# Designing a nanobody against a response regulatory domain

The target is a response regulatory domain-containing protein from Candidatus Falkowbacteria.

Target sequence: MGTQTKATILIVDDEQVIRDLLRRCLEGNDYEVLLAQNGSEGVRIFLENQGKINLIILDMLMPGGMGGEQVLGQIREVDAQVKVLICSGFFSPDHMEILRQLGIAGIIKKPCLPREFMQEVEKALQP

Starting nanobody, numbered sequentially along the chain: QVQLQESGGGLVQAGGSLRLSCAASGRTSSVFVMGWFRQAPGKEREFVAAVLRYSGIAYYADSVKGRFTISRDNAKNTVFLQMNSLKPEDTAVYYCAGARSSSGLKSGEGYAYWGKGTQVTVSS

A model of the two together, with the target as the first chain:
């Protein structure tokens, strides 16, 4: 780990405005950020950077492609340890049970303030 | 916490086909591997085929490649083994198995969940 960043965080979200906002918040707090605009790209970037990514911030609803549950499942097939924060505006009880079985570090309910977002990130990265 | 139930075994002539099914119930989302093993009388249990739940990647023992196909119905938590061009050597009890890790997926020791088995008998 370089002395210039706290950790490396992968953002998987199909909305550019959200990706840019979250990146700026994280970079402003000395995190290194990788970005994926869809689920398939998220899995690819994760696999290319195994061991370097400390946290994934994962949008659950990404229309037109691989959704968040599928992304999380594919990551867990290869890495049981990486921390994952789930972003969504709504969860069903069935979705919550699946996410709990796959293992998540927490949930960020949309919409949220940058301070609340950073609090969840820092909480998820605690040992 | 996971239950596995096989079906589809039976008696078939050499050259024939059978399709095995394995239904999984319980806490299945983190069962990342579903597979088939078989055991003939007096022999060690051996790997047949496996499929990953999320990526869908499938693996086969050399002795069954080209003849057997493993597939999944994710919505029903069911895996299938389509067995074509059956030989007397395929006669065995077939066990469905599930694992929470893809590490060592061809070894039976990595699988935490096992069905009771279904008999497949291939006559000459």
């Amino acid at each position: 780990m370089g002395t210039q960043t706290k950790a490396t965080i992968l953002i998987v979200d199909d909305e550019q405005v959200i990706r840019d906002l979250l990146r700026r918040c994280l970079e402003g707090n000395d995190y290194e950020v990788l970005l994926a605009q869809n689920g398939s790209e998220g899995v690819r970037i994760f696999l290319e950077n195994q061991g370097k990514i400390n946290l994934i911030i994962l949008d659950m609803l990404m229309p037109g492609g691989m959704g968040g549950e599928q992304v999380l499942g594919q990551i867990r097939e290869v890495d049981a340890q990486v921390k994952v924060l789930i972003c969504s505006g709504f969860f069903s009880p069935d979705h919550m049970e699946i996410l709990r079985q796959l293992g998540i570090a927490g949930i960020i309910k949309k919409p949220c303030l940058p301070r609340e977002f950073m609090q969840e990130v820092e909480k998820a990265l605690q040992p | 916490q996971v239950q596995l139930q096989e079906s589809g075994g039976g008696l078939v002539q050499a050259g024939g086909s059978l399709r095995l099914s394995c239904a999984a119930s319980g806490r299945t989302s983190s069962v990342f591997v579903m597979g088939w093993f078989r055991q003939a009388p007096g022999k060690e249990r051996e790997f047949v085929a496996a499929v990953l739940r999320y990526s869908g990647i499938a693996y086969y023992a050399d002795s069954v490649k080209g003849r057997f196909t493993i597939s999944r119905d994710n919505a029903k938590n069911t895996v299938f083994l389509q067995m074509n061009s059956l030989k007397p050597e395929d006669t065995a009890v077939y066990y469905c198995a599930g694992a929470r890790s893809s590490s060592g997926l061809k070894s039976g020791e990595g699988y935490a969940y096992w069905g009771k088995g279904t008999q497949v008998t291939v006559s000459s």

Every structure here, and every rise, fall or lack of change in binding, is computed rather than measured.

## S55→L

The starting nanobody is the first template. What happens when its CDR2 takes S55→L?

Result: Computed binding goes down sharply. S55 lies against target Q74 and hydrogen-bonds to target E77 through both backbone and side chain. Leucine adds bulk and lacks the hydroxyl, and the design has no reliable placement.

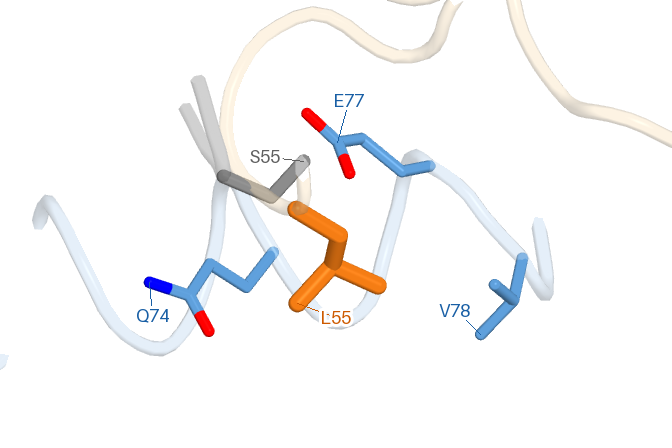
S55→L near target Q74, E77 and V78, with the old side chain gray, the new one orange and target residues blue. Here and below, any dashes link polar atoms that lie close in one sampled model; the text follows the consensus of the predictions, so the two can differ.

## L52→N and Y54→W

How does the binder fare with L52→N and Y54→W in CDR2?

Result: Computed binding goes far down. In the template, L52 rests on target E77, while Y54 spans Q70, G73, Q74, E77 and L102. With a polar residue at 52 and a larger ring at 54, docking is uncertain. Either change could be responsible.

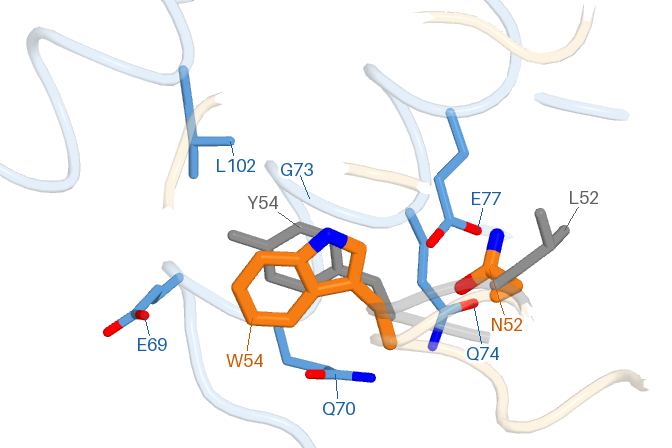
L52→N and Y54→W overlaid on the template's pose, near target Q70, Q74 and E77.

## F32→N

What does F32→N do in the binder's CDR1?

Result: Computed binding goes down. Phenylalanine touches target R76, E77 and L102, whereas the smaller, polar asparagine reaches only E77.

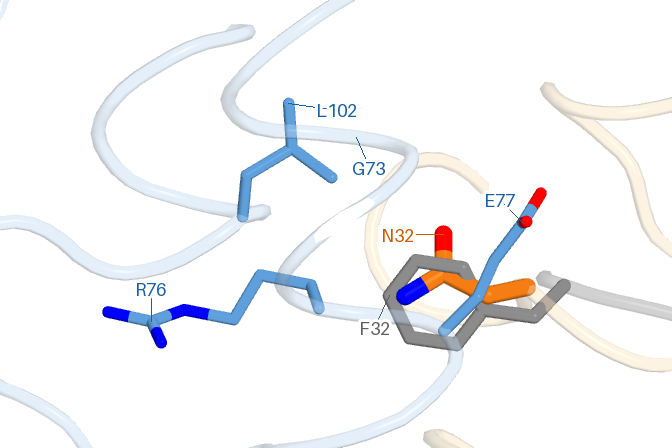
F32→N beside target R76, E77 and L102.

## S55→A

What follows from S55→A in CDR2?

Result: Computed binding drops steeply, and no dependable pose emerges. Alanine removes only the hydroxyl. Together with the leucine design, this suggests that the side-chain hydrogen bond to target E77 matters more than size alone.

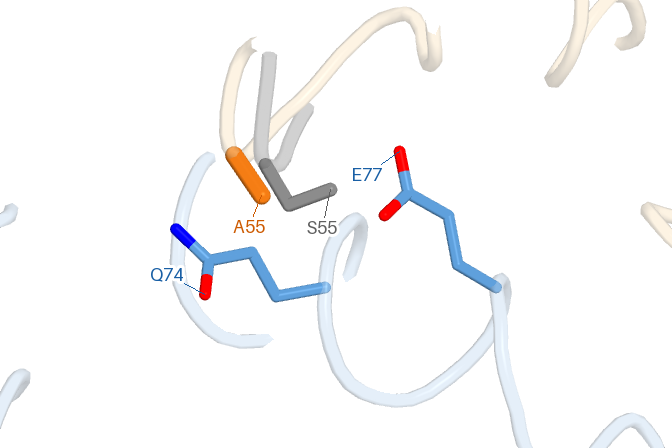
S55→A overlaid on the template's pose, beside target Q74 and E77.

## R27→S and S102→D

What if the binder takes R27→S in CDR1 and S102→D in CDR3?

Result: Computed binding goes down heavily, leaving the binder's position unresolved. Serine cannot reproduce R27's salt bridge to target E97. Aspartate puts a negative charge where S102 hydrogen-bonds to the backbone of acidic target E77. The two effects cannot be separated.

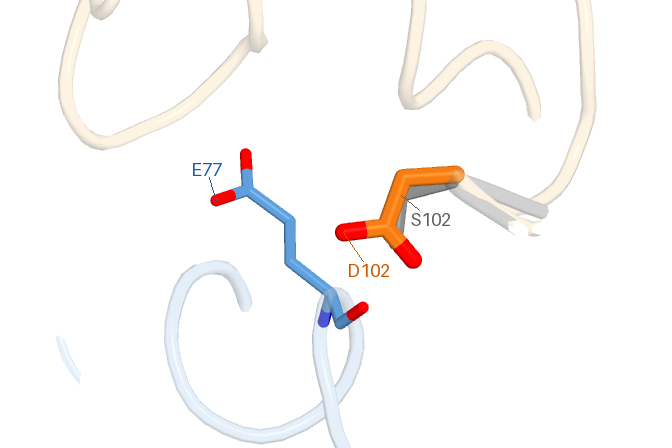
S102→D overlaid on the template's pose, beside target E77.

## R53→E

How does R53→E, a charge reversal in CDR2, play out?

Result: Computed binding goes down. The backbone hydrogen bond to target E77 survives, so the contacts do not explain the loss. Repulsion between the glutamates is one possibility.

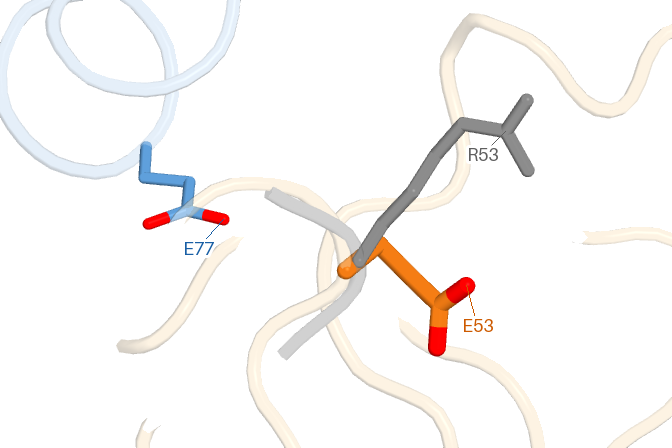
R53→E beside target E77.

## R27→Y

What is the effect of R27→Y in CDR1?

Result: Computed binding holds about steady. Tyrosine gives up the salt bridge to target E97 but still lies against Q101, so that bridge appears dispensable. The template keeps R27.

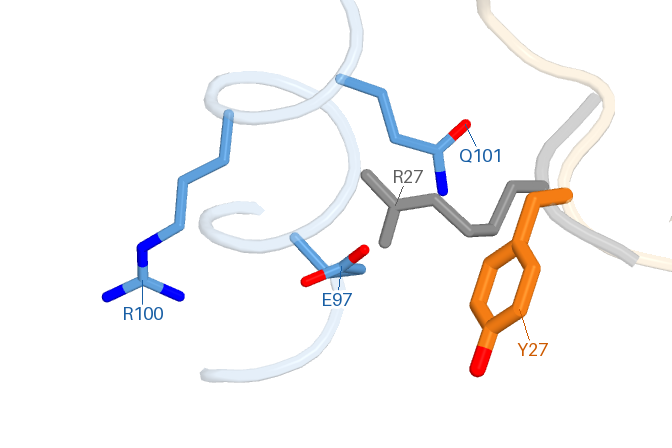
R27→Y near target E97, R100 and Q101.

## T28→S

What does T28→S do in CDR1?

Result: Computed binding is essentially unchanged. Both residues only graze target Q101, so the missing methyl group probably matters little. T28 stays.

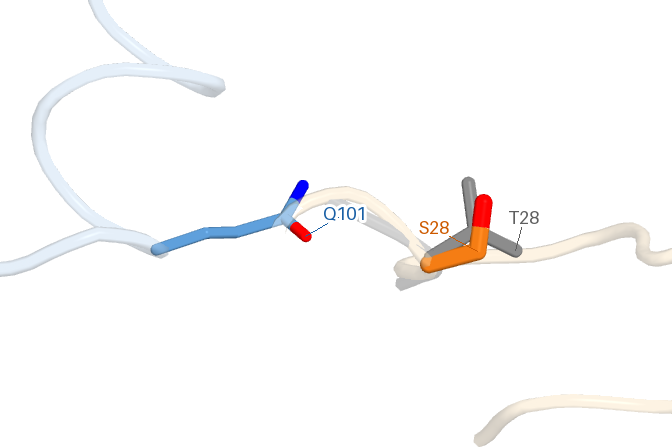
T28→S beside target Q101.

## F32→S

How does the binder respond to F32→S in CDR1?

Result: Computed binding stays roughly level, and F32 is retained. Like asparagine, serine touches target E77 and loses R76 and L102. The contacts do not show why their outcomes differ.

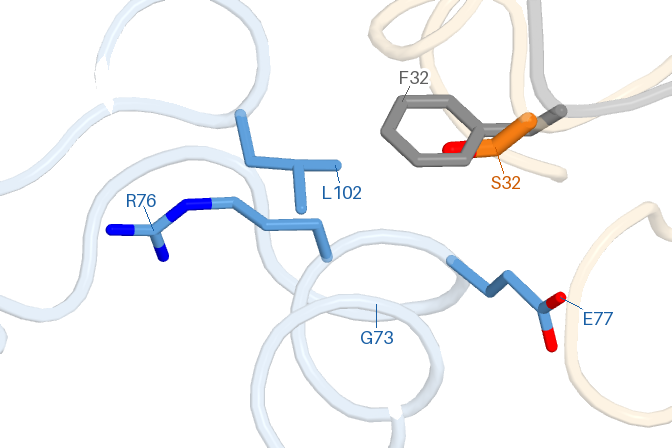
F32→S beside target R76, E77 and L102.

## S29→Y

What comes of S29→Y in CDR1?

Result: Computed binding goes up, and this design becomes the template. Tyrosine keeps serine's packing and backbone hydrogen bond with target Q101 and also reaches I98. Covering that hydrophobic side chain with a ring plausibly explains the gain.

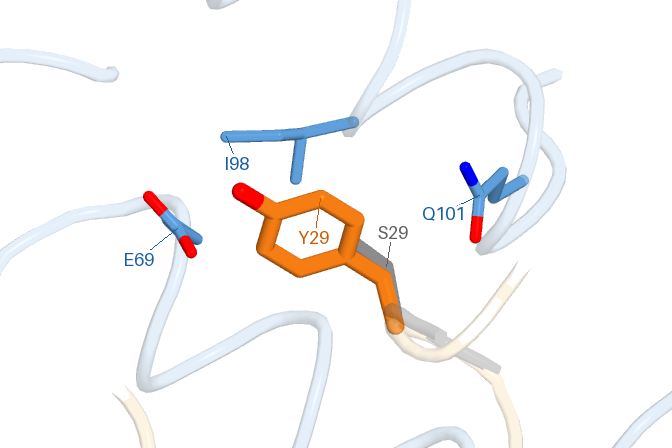
S29→Y near target E69, I98 and Q101.

## R27→I

With Y29 in place, what does R27→I do in CDR1?

Result: Computed binding goes down. Isoleucine keeps contact with target Q101 but loses the E97 salt bridge. Tyrosine lost it without penalty, so charge alone is an unlikely explanation.

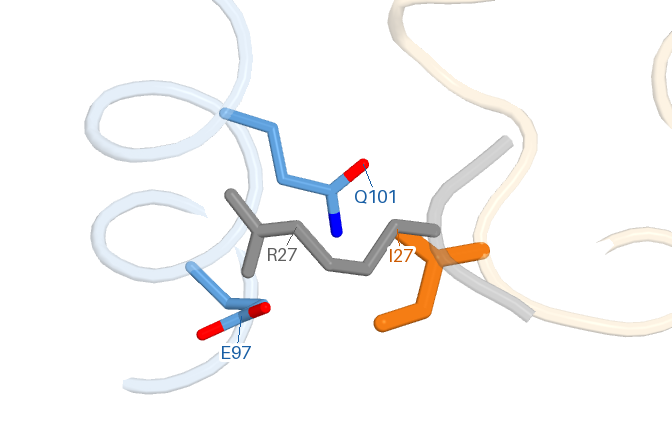
R27→I beside target E97 and Q101.

## F32→L

How does F32→L fare in CDR1?

Result: Computed binding goes up, and L32 joins the template. Leucine touches the same target residues as phenylalanine: R76, E77 and L102. Elsewhere, binder S30 gains a backbone hydrogen bond to target Q101, while binder Y54 trades packing on E77 for packing and a hydrogen bond with E69. The more compact hydrophobic side chain may let the loops settle better.

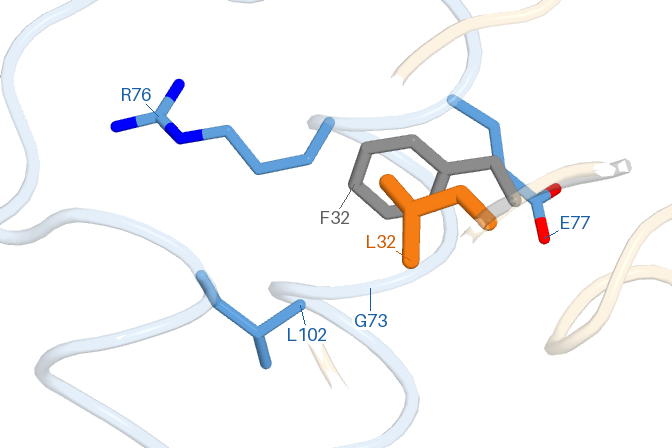
F32→L beside target R76, E77 and L102.

## L32→H

What happens with L32→H at the same position?

Result: Computed binding goes down by a wide margin. Histidine touches target R76 and E77 but loses L102. Binder Y54 leaves target E69 and returns to E77, and binder S55 no longer packs against Q74. A rigid, polar ring may fit here less well than leucine.

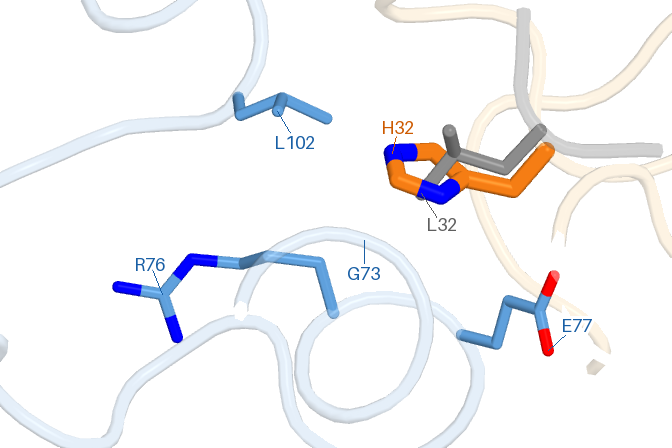
L32→H beside target R76, E77 and L102.

## L52→R and Y54→E

What do L52→R and Y54→E do together in CDR2?

Result: Computed binding falls sharply, with no trustworthy docking. Arginine replaces the leucine resting on target E77. Glutamate replaces a broad ring and brings negative charge near target E69 and E77. Neither change can be singled out.

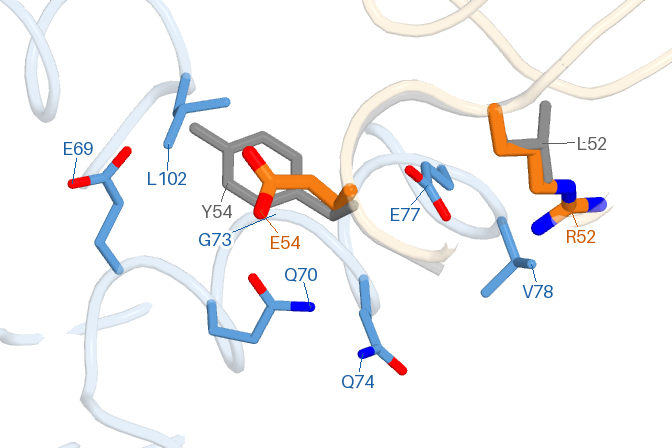
L52→R and Y54→E overlaid on the template's pose, near target E69, Q74 and E77.

## Y54→L

What about Y54→L alone in CDR2?

Result: Computed binding goes far down, and the binder's placement is again uncertain. Leucine lacks the hydroxyl available to target E69 and the flat ring that lies across the helix at Q70, G73 and Q74. Hydrophobicity alone seems insufficient.

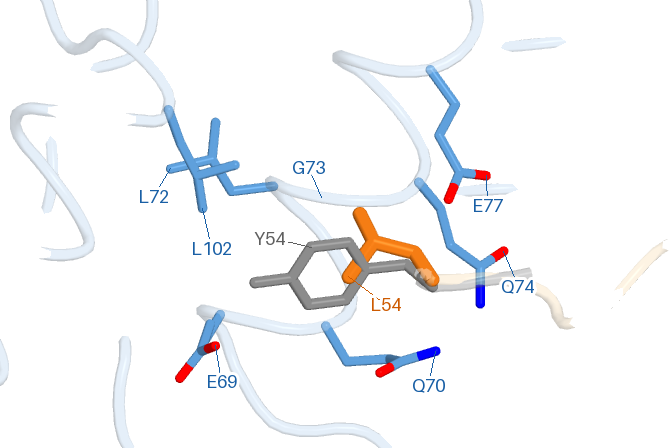
Y54→L overlaid on the template's pose, near target E69, Q70, G73 and Q74.

## R27→I and S30→G

With Y29 and L32 in the template, what follows from R27→I and S30→G in CDR1?

Result: Computed binding goes up strongly, and both changes are kept. I27 packs against target E97 and Q101 without a salt bridge. G30 loses serine's backbone hydrogen bond and only brushes Q101 and L102.

Binder Y29 gains contact with target E97 but loses its backbone hydrogen bond to Q101, while binder R100 in CDR3 forms a new hydrogen bond to Q101. Binder Y54 swaps its E69 contacts for packing on E77. Glycine may allow CDR1 to rearrange, but S30→G is never tried alone and the earlier R27→I design has F32, so the credit belongs to the pair.

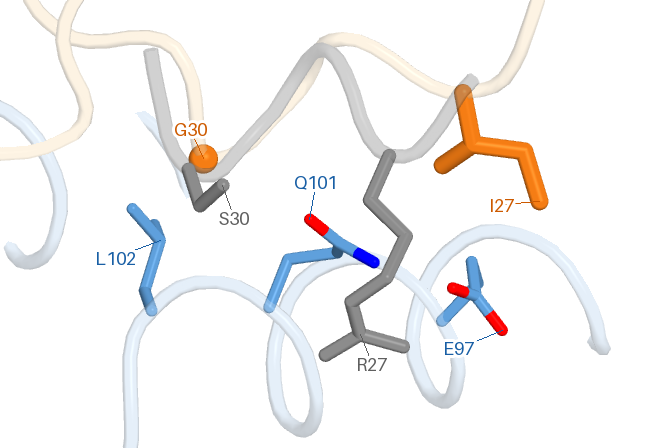
R27→I and S30→G near target E97, Q101 and L102.

## The resulting nanobody

The best design carries R27→I, S29→Y, S30→G and F32→L, all in CDR1. Its computed binding is far above the starting design's, and its interface is predicted with confidence.

Final sequence: QVQLQESGGGLVQAGGSLRLSCAASGITYGVLVMGWFRQAPGKEREFVAAVLRYSGIAYYADSVKGRFTISRDNAKNTVFLQMNSLKPEDTAVYYCAGARSSSGLKSGEGYAYWGKGTQVTVSS

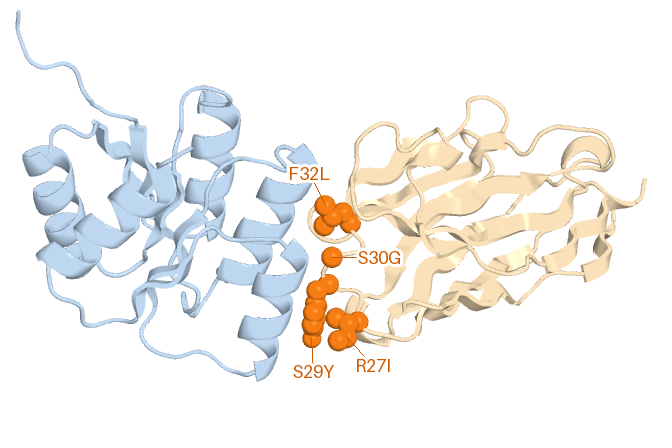
The whole final complex, with the target pale blue, the binder pale orange and side chains that differ from the start as orange spheres.

## What this target wants from a binder

On the target helix spanning Q70 to E77, the predictions favor keeping CDR2 intact. Binder Y54 supplies a broad aromatic face and S55 a small hydroxyl side chain. Target E77 is the hub, hydrogen-bonding with the backbones of binder R53, Y54 and S55 and the side chains of S55 and S102. Binder L52 also packs against it, although positions 52 and 102 are never changed alone.

On the helix bearing target E97, I98 and Q101, the predictions favor nonpolar packing from binder Y29 and from I27 paired with G30, with binder R100 hydrogen-bonding to Q101. No salt bridge to E97 appears necessary. At binder position 32, beside target R76 and E77, leucine does best among the residues tried.

The predictions argue against removing the S55 hydroxyl, replacing Y54, placing acidic side chains near target E77, or using asparagine or histidine at binder position 32.